Substitutions in a minibinder against Serratia odorifera acyl-homoserine-lactone synthase

The binder covers a patch of this synthase where helices lie beside short strands and loops, presenting a mix of hydrophobic and charged side chains. All structures and outcomes here come from computer modelling and remain untested predictions.

Target sequence: MMKTLIAARAAIDANLLRHMHQLRADTFYYKKRWDVVLYDGMEIDAYDALNPLYLLLLHEDGERIDGCWRMLPTTGPYMLKNTFPSLLGCHQPPCSEAVWELSRFINCAPNDRGLGFSSVTRQMIEQMMAYGRQQQLTAYVTVTTLGVERMMRHLGLVMRRLGPGLTIGREHCIALQIDLS

Starting design, 94 residues: GVKTAKKEITKEMDITEKQLKKAGKDQAKKNAILRDFIKKAAKELKKVDKEIGLDNFFKLLDEIMALSVEFLVSKEPDPKKLMRRVNKVLEKYL

A model of the two together, with the target as the first chain:
């Protein structure tokens, strides 16, 4: 079981923030070739400036991170609503104090390549679900891929699509709602 | 030092203000101009991140980025007002 930190951006140590943004650059810009912007080797977007919450997967040395996940309230700007509204089709974007958006998921923990499912990814999902219930949320929403949807469904998450899905760049993307009941 | 970084960012602010005025209502051009400014600002701030502290580095960058988004979505965008507000952020941290 790896150590994690859940905190608002303003409360996170700046060295951890730097490493998270460098890890995001390595993952999304260099490896996945997503259309994202780098600032001095760091992947940062406008949603980061809104003081989001992050789940950080702490590396064993306590100074770096091996993973992250970002949480934004749906009562303000968020990626599905403001960057990928086409994924909703004709549906209204969620807007509720009880619904948050998840984005920017990374798990790069070492020695986590086992039996088809990452134990660390399962831990991150379970911790995020528990945190959402503790915060009295009813759902998360996220933009993701068909493969990730299938994996989460296999893990027993109750989900529904919020739109028809579309190809964005090289990926077939869908909007999902994940129930926290 | 900090004085040099502030001077270089201010020079880039003057250039950026002129570019934004020339771009008018072209949303794609405005976005590209602001992304370029933020990249140059981040580069200068990195040179002094130990002097101002990494915490202030991120607060400064976050505030500049937030102001840029506000400009991009404004019905009456004003490049001079944007740069005046960015200057206030620089004075707060530098």
């Amino acid at each position: 079981m790896m150590k994690t930190l859940i905190a608002a951006r303003a409360a996170i140590d700046a060295n951890l923030l730097r490493h998270m943004h460098q890890l995001r650059a390595d993952t999304f810009y260099y490896k996945k070739r997503w259309d994202v912007v780098l600032y001095d080797g760091m992947e940062i977007d406008a949603y980061d400036a809104l003081n989001p919450l992050y789940l950080l997967l702490l590396h064993e040395d306590g100074e770096r991170i091996d993973g992250c996940w970002r949480m934004l309230p749906t009562t303000g700007p968020y990626m599905l609503k403001n960057t990928f509204p086409s994924l909703l089709g004709c549906h209204q974007p969620p807007c509720s104090e009880a619904v948050w958006e998840l984005s920017r998921f990374i798990n790069c923990a070492p020695n986590d390549r086992g039996l088809g499912f990452s134990s660390v990814t399962r831990q991150m999902i379970e911790q995020m679900m528990a945190y959402g219930r503790q915060q009295q949320l009813t759902a998360y929403v996220t933009v993701t891929t068909l493969g990730v949807e299938r994996m989460m469904r296999h893990l027993g998450l109750v989900m529904r699509r919020l739109g028809p899905g579309l190809t964005i760049g090289r990926e077939h993307c869908i909007a999902l709602q994940i129930d926290l009941s | 030092g900090v004085k040099t970084a502030k001077k270089e960012i201010t020079k880039e602010m003057d250039i950026t203000e002129k570019q934004l005025k020339k771009a008018g209502k072209d949303q794609a051009k405005k976005n590209a101009i602001l992304r370029d400014f933020i990249k140059k600002a981040a580069k200068e701030l990195k040179k002094v991140d130990k002097e101002i502290g990494l915490d202030n580095f991120f607060k400064l960058l976050d505030e500049i980025m937030a102001l840029s988004v506000e400009f991009l979505v404004s019905k009456e965008p004003d490049p001079k007002k944007l740069m005046r507000r960015v200057n206030k952020v620089l004075e707060k941290y530098l």

The binder's second helix lies along the target's strand and loop: R35 meets target V37, I38 and K39 meet target Y39, and K46 pairs with target D40. On its third helix, L54 and F58 cover the target helix spanning A14 to H21, F57 touches target M42, D62 pairs with target R9, and M65 rests on target Y39 and I44 through A46. Substitutions always refer to the binder, and each mutant is built on the working design, the best so far.

Predicted affinity following L54D+F58E+D62Q turns out far lower. No reliable pose emerges. Originally, L54 covers target A14, N15 and R18, while F58 spans target A14, L17, R18, H21 and M42. Acids are probably costly to bury there, and glutamine lacks the charge that D62 offers target R9.

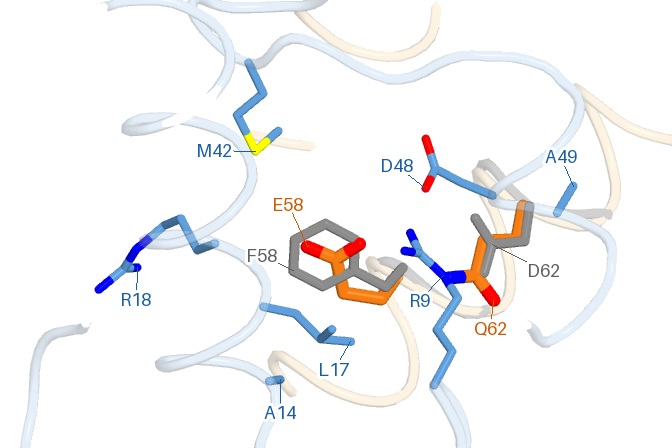
F58E and D62Q laid onto the earlier pose near target R9, L17, R18 and A49, with old side chains gray, new ones orange and target residues blue. Here and below, any dashes link polar atoms that lie close in one sampled model; a bond that most other predictions lack is treated as absent in the text.

Relative to the working design, L54N+M65E makes the modelled interaction much weaker. Again the binder has no dependable placement. Two hydrophobic contacts turn polar, and the glutamate would face target Y39 and I44, near the like charge of target D45. Either change could be responsible.

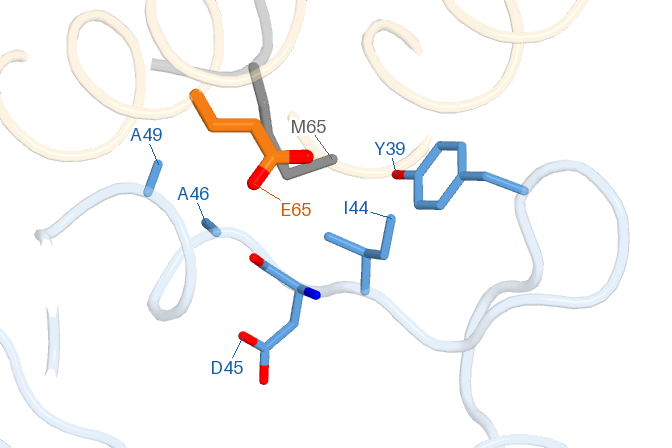
M65E with target Y39, I44, D45 and A46.

R35F+L61A is predicted to render the binder far less potent. The pose is uncertain. Phenylalanine replaces the flexible arginine against target V37, and alanine shortens a leucine that only grazes target I44. Such modest contacts do not explain so large a loss.

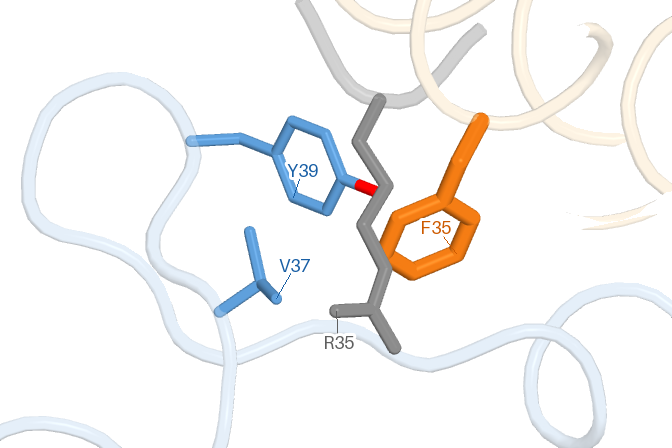
R35F with target V37 and Y39.

The interface of R35W+D62E is likely far worse than the working design's. The model cannot place it with confidence. Tryptophan may be too bulky beside target V37, or glutamate, despite keeping the charge, may be too long for the site by target R9 and A49.

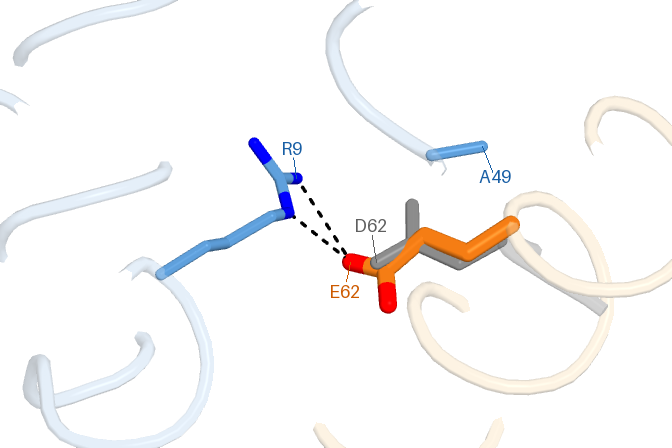
D62E with target R9 and A49.

Computed affinity following D49E+F57Y turns out higher. Binder D49 has no stable partner, whereas the longer glutamate reaches target R18 to form a salt bridge. Tyrosine keeps the ring against target M42 and adds a hydrogen bond to target D40. Either addition may supply the gain, and this mutant becomes the working design.

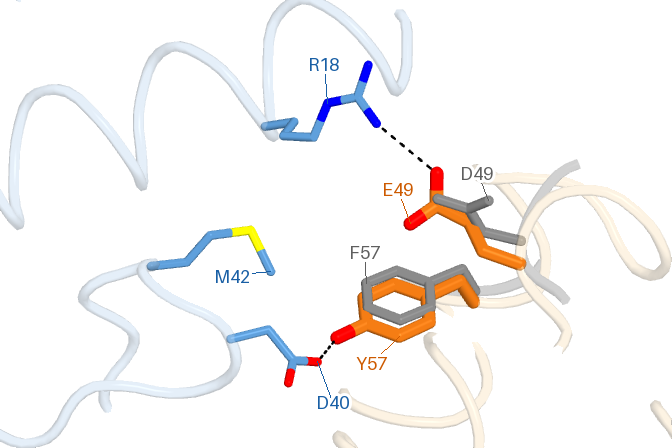
D49E and F57Y with target R18, D40 and M42.

K46R+D55K leaves the predicted interaction about as strong as before. Arginine adds a salt bridge to target D40, which the lysine now merely rests against, and position 55 skims target A14 with either charge. The extra pairing brings no evident benefit, so neither substitution is kept.

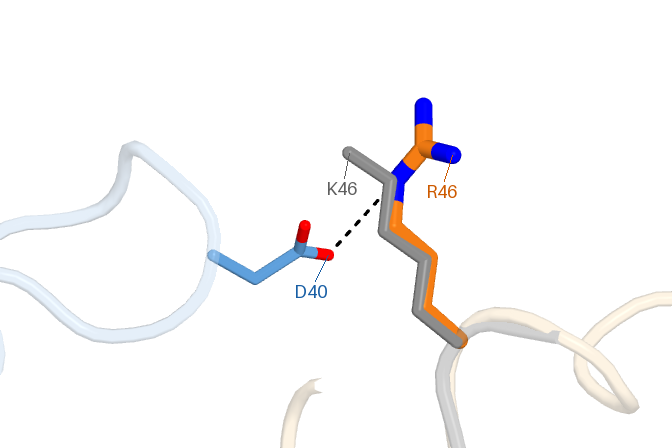
K46R with target D40.

A42S+K43L renders the binder less potent in the model. Both positions lose their faint contact with target D40, though serine still brushes target Y39. The hydrogen bond from binder Y57 to target D40 also disappears, suggesting that peripheral residues help maintain it.

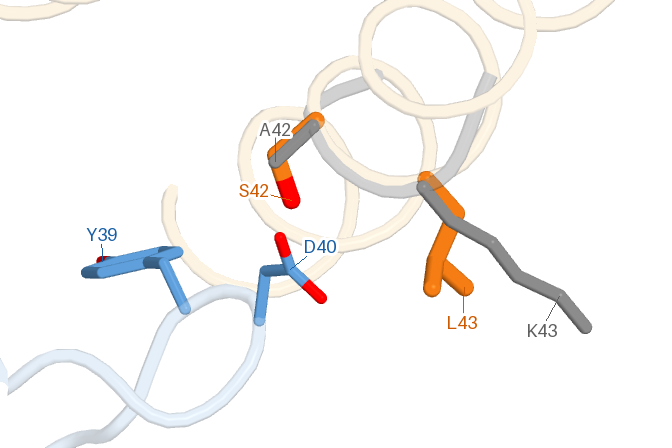
A42S and K43L with target Y39 and D40.

The interface of R35K+Y57L is likely worse than the working design's. Lysine still lies against target V37, but leucine retains neither the tyrosine's hydrogen bond to target D40 nor its packing on target M42. Losing the ring is the more plausible cause.

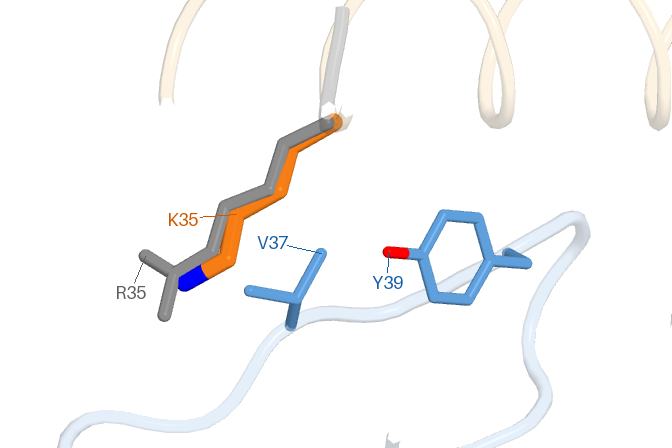
R35K with target V37 and Y39.

Expected affinity following K39V+D62H turns out far lower. Valine preserves contact with target Y39. Histidine hydrogen-bonds to target R9, but gives up the salt bridge and the contact with target A49, while binder Y57 loses its bond to target D40. A largely neutral ring seems a poor replacement for aspartate here.

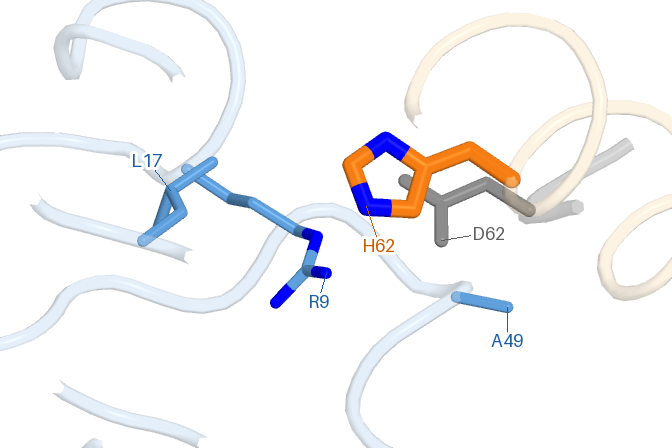
D62H with target R9, L17 and A49.

Relative to the working design, L54E+F58L makes the predicted interaction much weaker. Glutamate exchanges the leucine's packing for a backbone hydrogen bond with target R18. Leucine at 58 reaches only target L17, leaving the rest of the phenylalanine's footprint. New contacts elsewhere apparently cannot offset this shrinking of the hydrophobic patch.

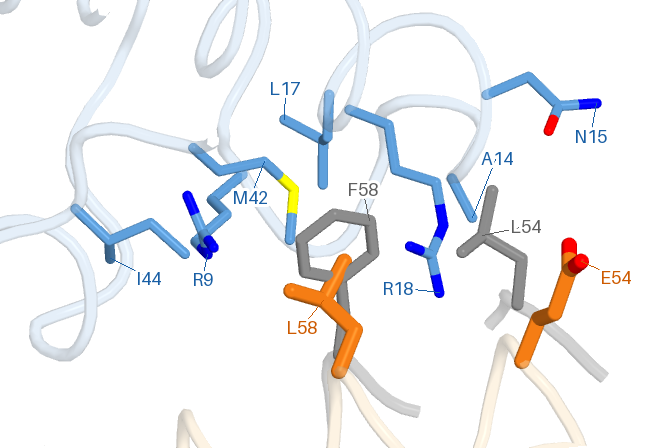
L54E and F58L with target A14, N15, L17, R18 and M42.

K46L+M65F renders the binder neither more nor less potent in the model. Leucine lies against target D40 as lysine does, and phenylalanine keeps target Y39, I44 and D45 while losing target A46. Both sites seem to tolerate these hydrophobic side chains, but the pair is not carried forward.

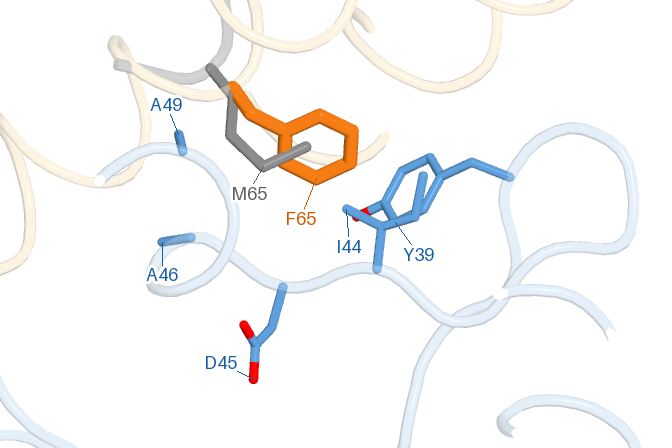
M65F with target Y39, I44, D45 and A46.

The interface of I38A+K43F+K46L is likely far worse than the working design's. All three positions keep their partners, target Y39 for the first and target D40 for the others, so contacts alone offer no explanation. Since K46L is tolerated in the previous mutant, suspicion falls on the smaller alanine or the bulky phenylalanine.

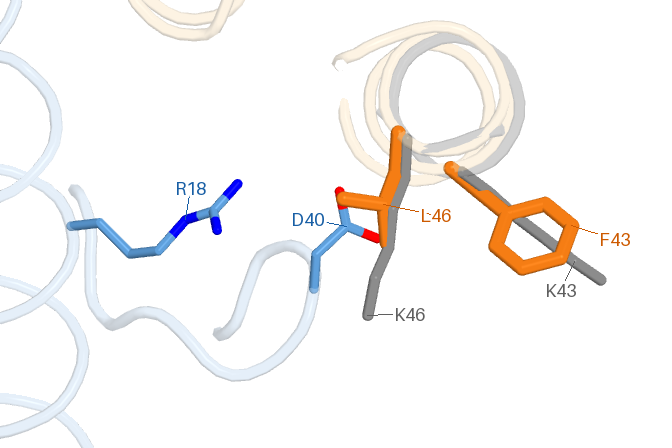
K43F and K46L with target R18 and D40.

Predicted affinity following E49P+M65F turns out far lower. Phenylalanine keeps all the methionine's partners this time. Proline removes the salt bridge to target R18 and may distort the second helix, making it the likelier cause.

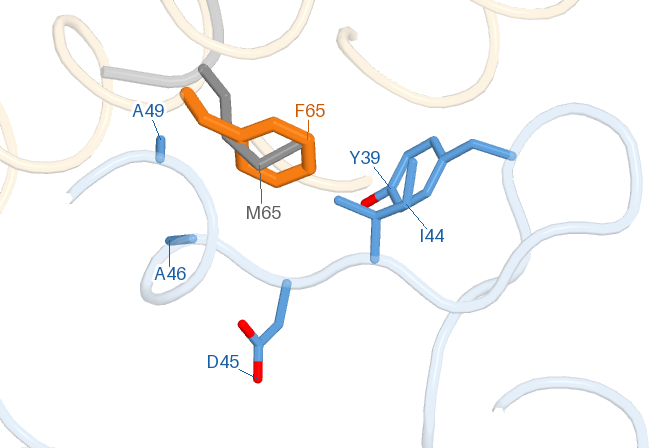
M65F with target Y39, I44, D45 and A46.

Relative to the working design, K21E+L60I+A66L makes the modelled interaction stronger. Positions 21 and 60 have no lasting target contact before or after. Alanine at 66 scarcely reaches target A49, whereas leucine settles against both target A49 and L50. This wider hydrophobic contact probably explains the gain, though it is not tested alone. All three substitutions enter the working design.

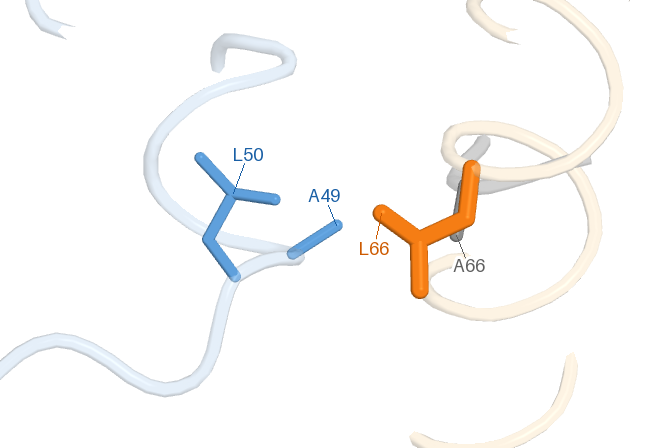
A66L with target A49 and L50.

R35I+E49K+L54E is expected to render the binder far less potent. Isoleucine only grazes target V37 and Y39. The salt bridges rearrange: lysine at 49 turns to target D40, and glutamate at 54 takes over target R18. The L54 packing is gone, however, and binder Y57 loses both target D40 and M42. Charge pairs apparently do not make up for these losses.

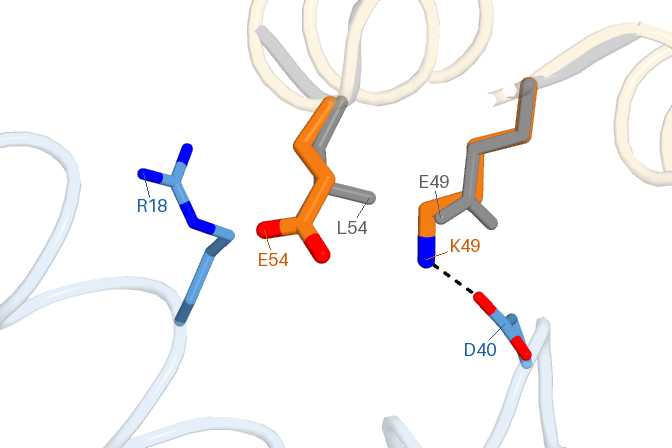
E49K and L54E with target R18 and D40, the old binder laid onto the new pose.

The interface of L54Q+F58Y is likely far worse than the working design's. The binder shifts, and its Q27 and N31 reach target N82. Glutamine holds no stable contact, while tyrosine leaves the target helix, keeping target M42 and bonding to target D40. The bonds from binder E49 and Y57 vanish. Added polarity at these two positions plausibly unseats the third helix.

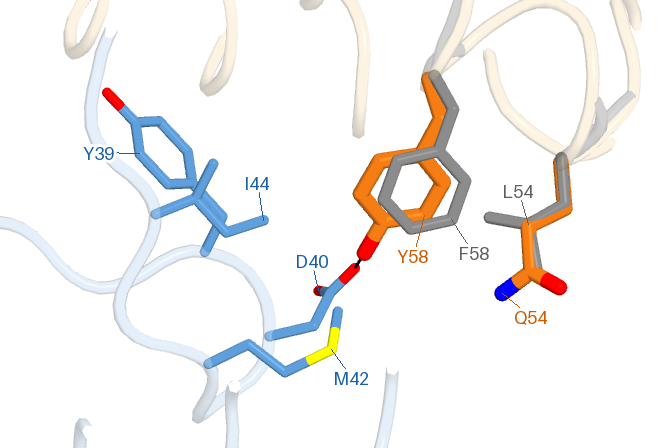
L54Q and F58Y with target Y39, D40, M42 and I44, the old binder laid onto the new pose.

The best design overall carries K21E+D49E+F57Y+L60I+A66L. It is predicted to bind far better than the starting design, with a confidently modelled interface.

Final design: GVKTAKKEITKEMDITEKQLEKAGKDQAKKNAILRDFIKKAAKELKKVEKEIGLDNYFKILDEIMLLSVEFLVSKEPDPKKLMRRVNKVLEKYL

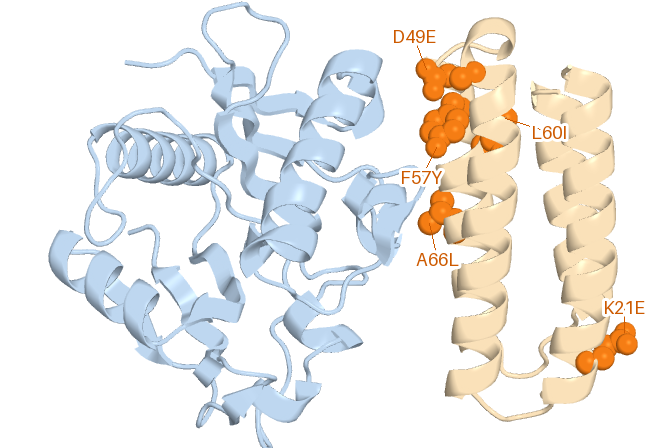
The whole final complex, with the target pale blue, the binder pale orange and side chains that differ from the start as orange spheres.

For this target, the predictions favor a hydrophobic center on the binder's third helix: leucine at 54 and phenylalanine at 58 over target A14 to H21, methionine or perhaps phenylalanine at 65 against target Y39 and I44, and leucine at 66 on target A49 and L50. Around it, they favor glutamate at 49 for target R18, tyrosine at 57 for target D40 and M42, and aspartate at 62 for target R9. On the second helix, they support keeping R35 against target V37 and I38 and K39 against target Y39, while position 46 appears more permissive.

The predictions disfavor polar residues at 54, replacing F58 or D62, losing the ring at 57, aromatics at 35 and proline within the second helix. Because every mutant combines substitutions, each preference is an inference. Overall, the model favors new contacts that extend the existing packing over those that displace it.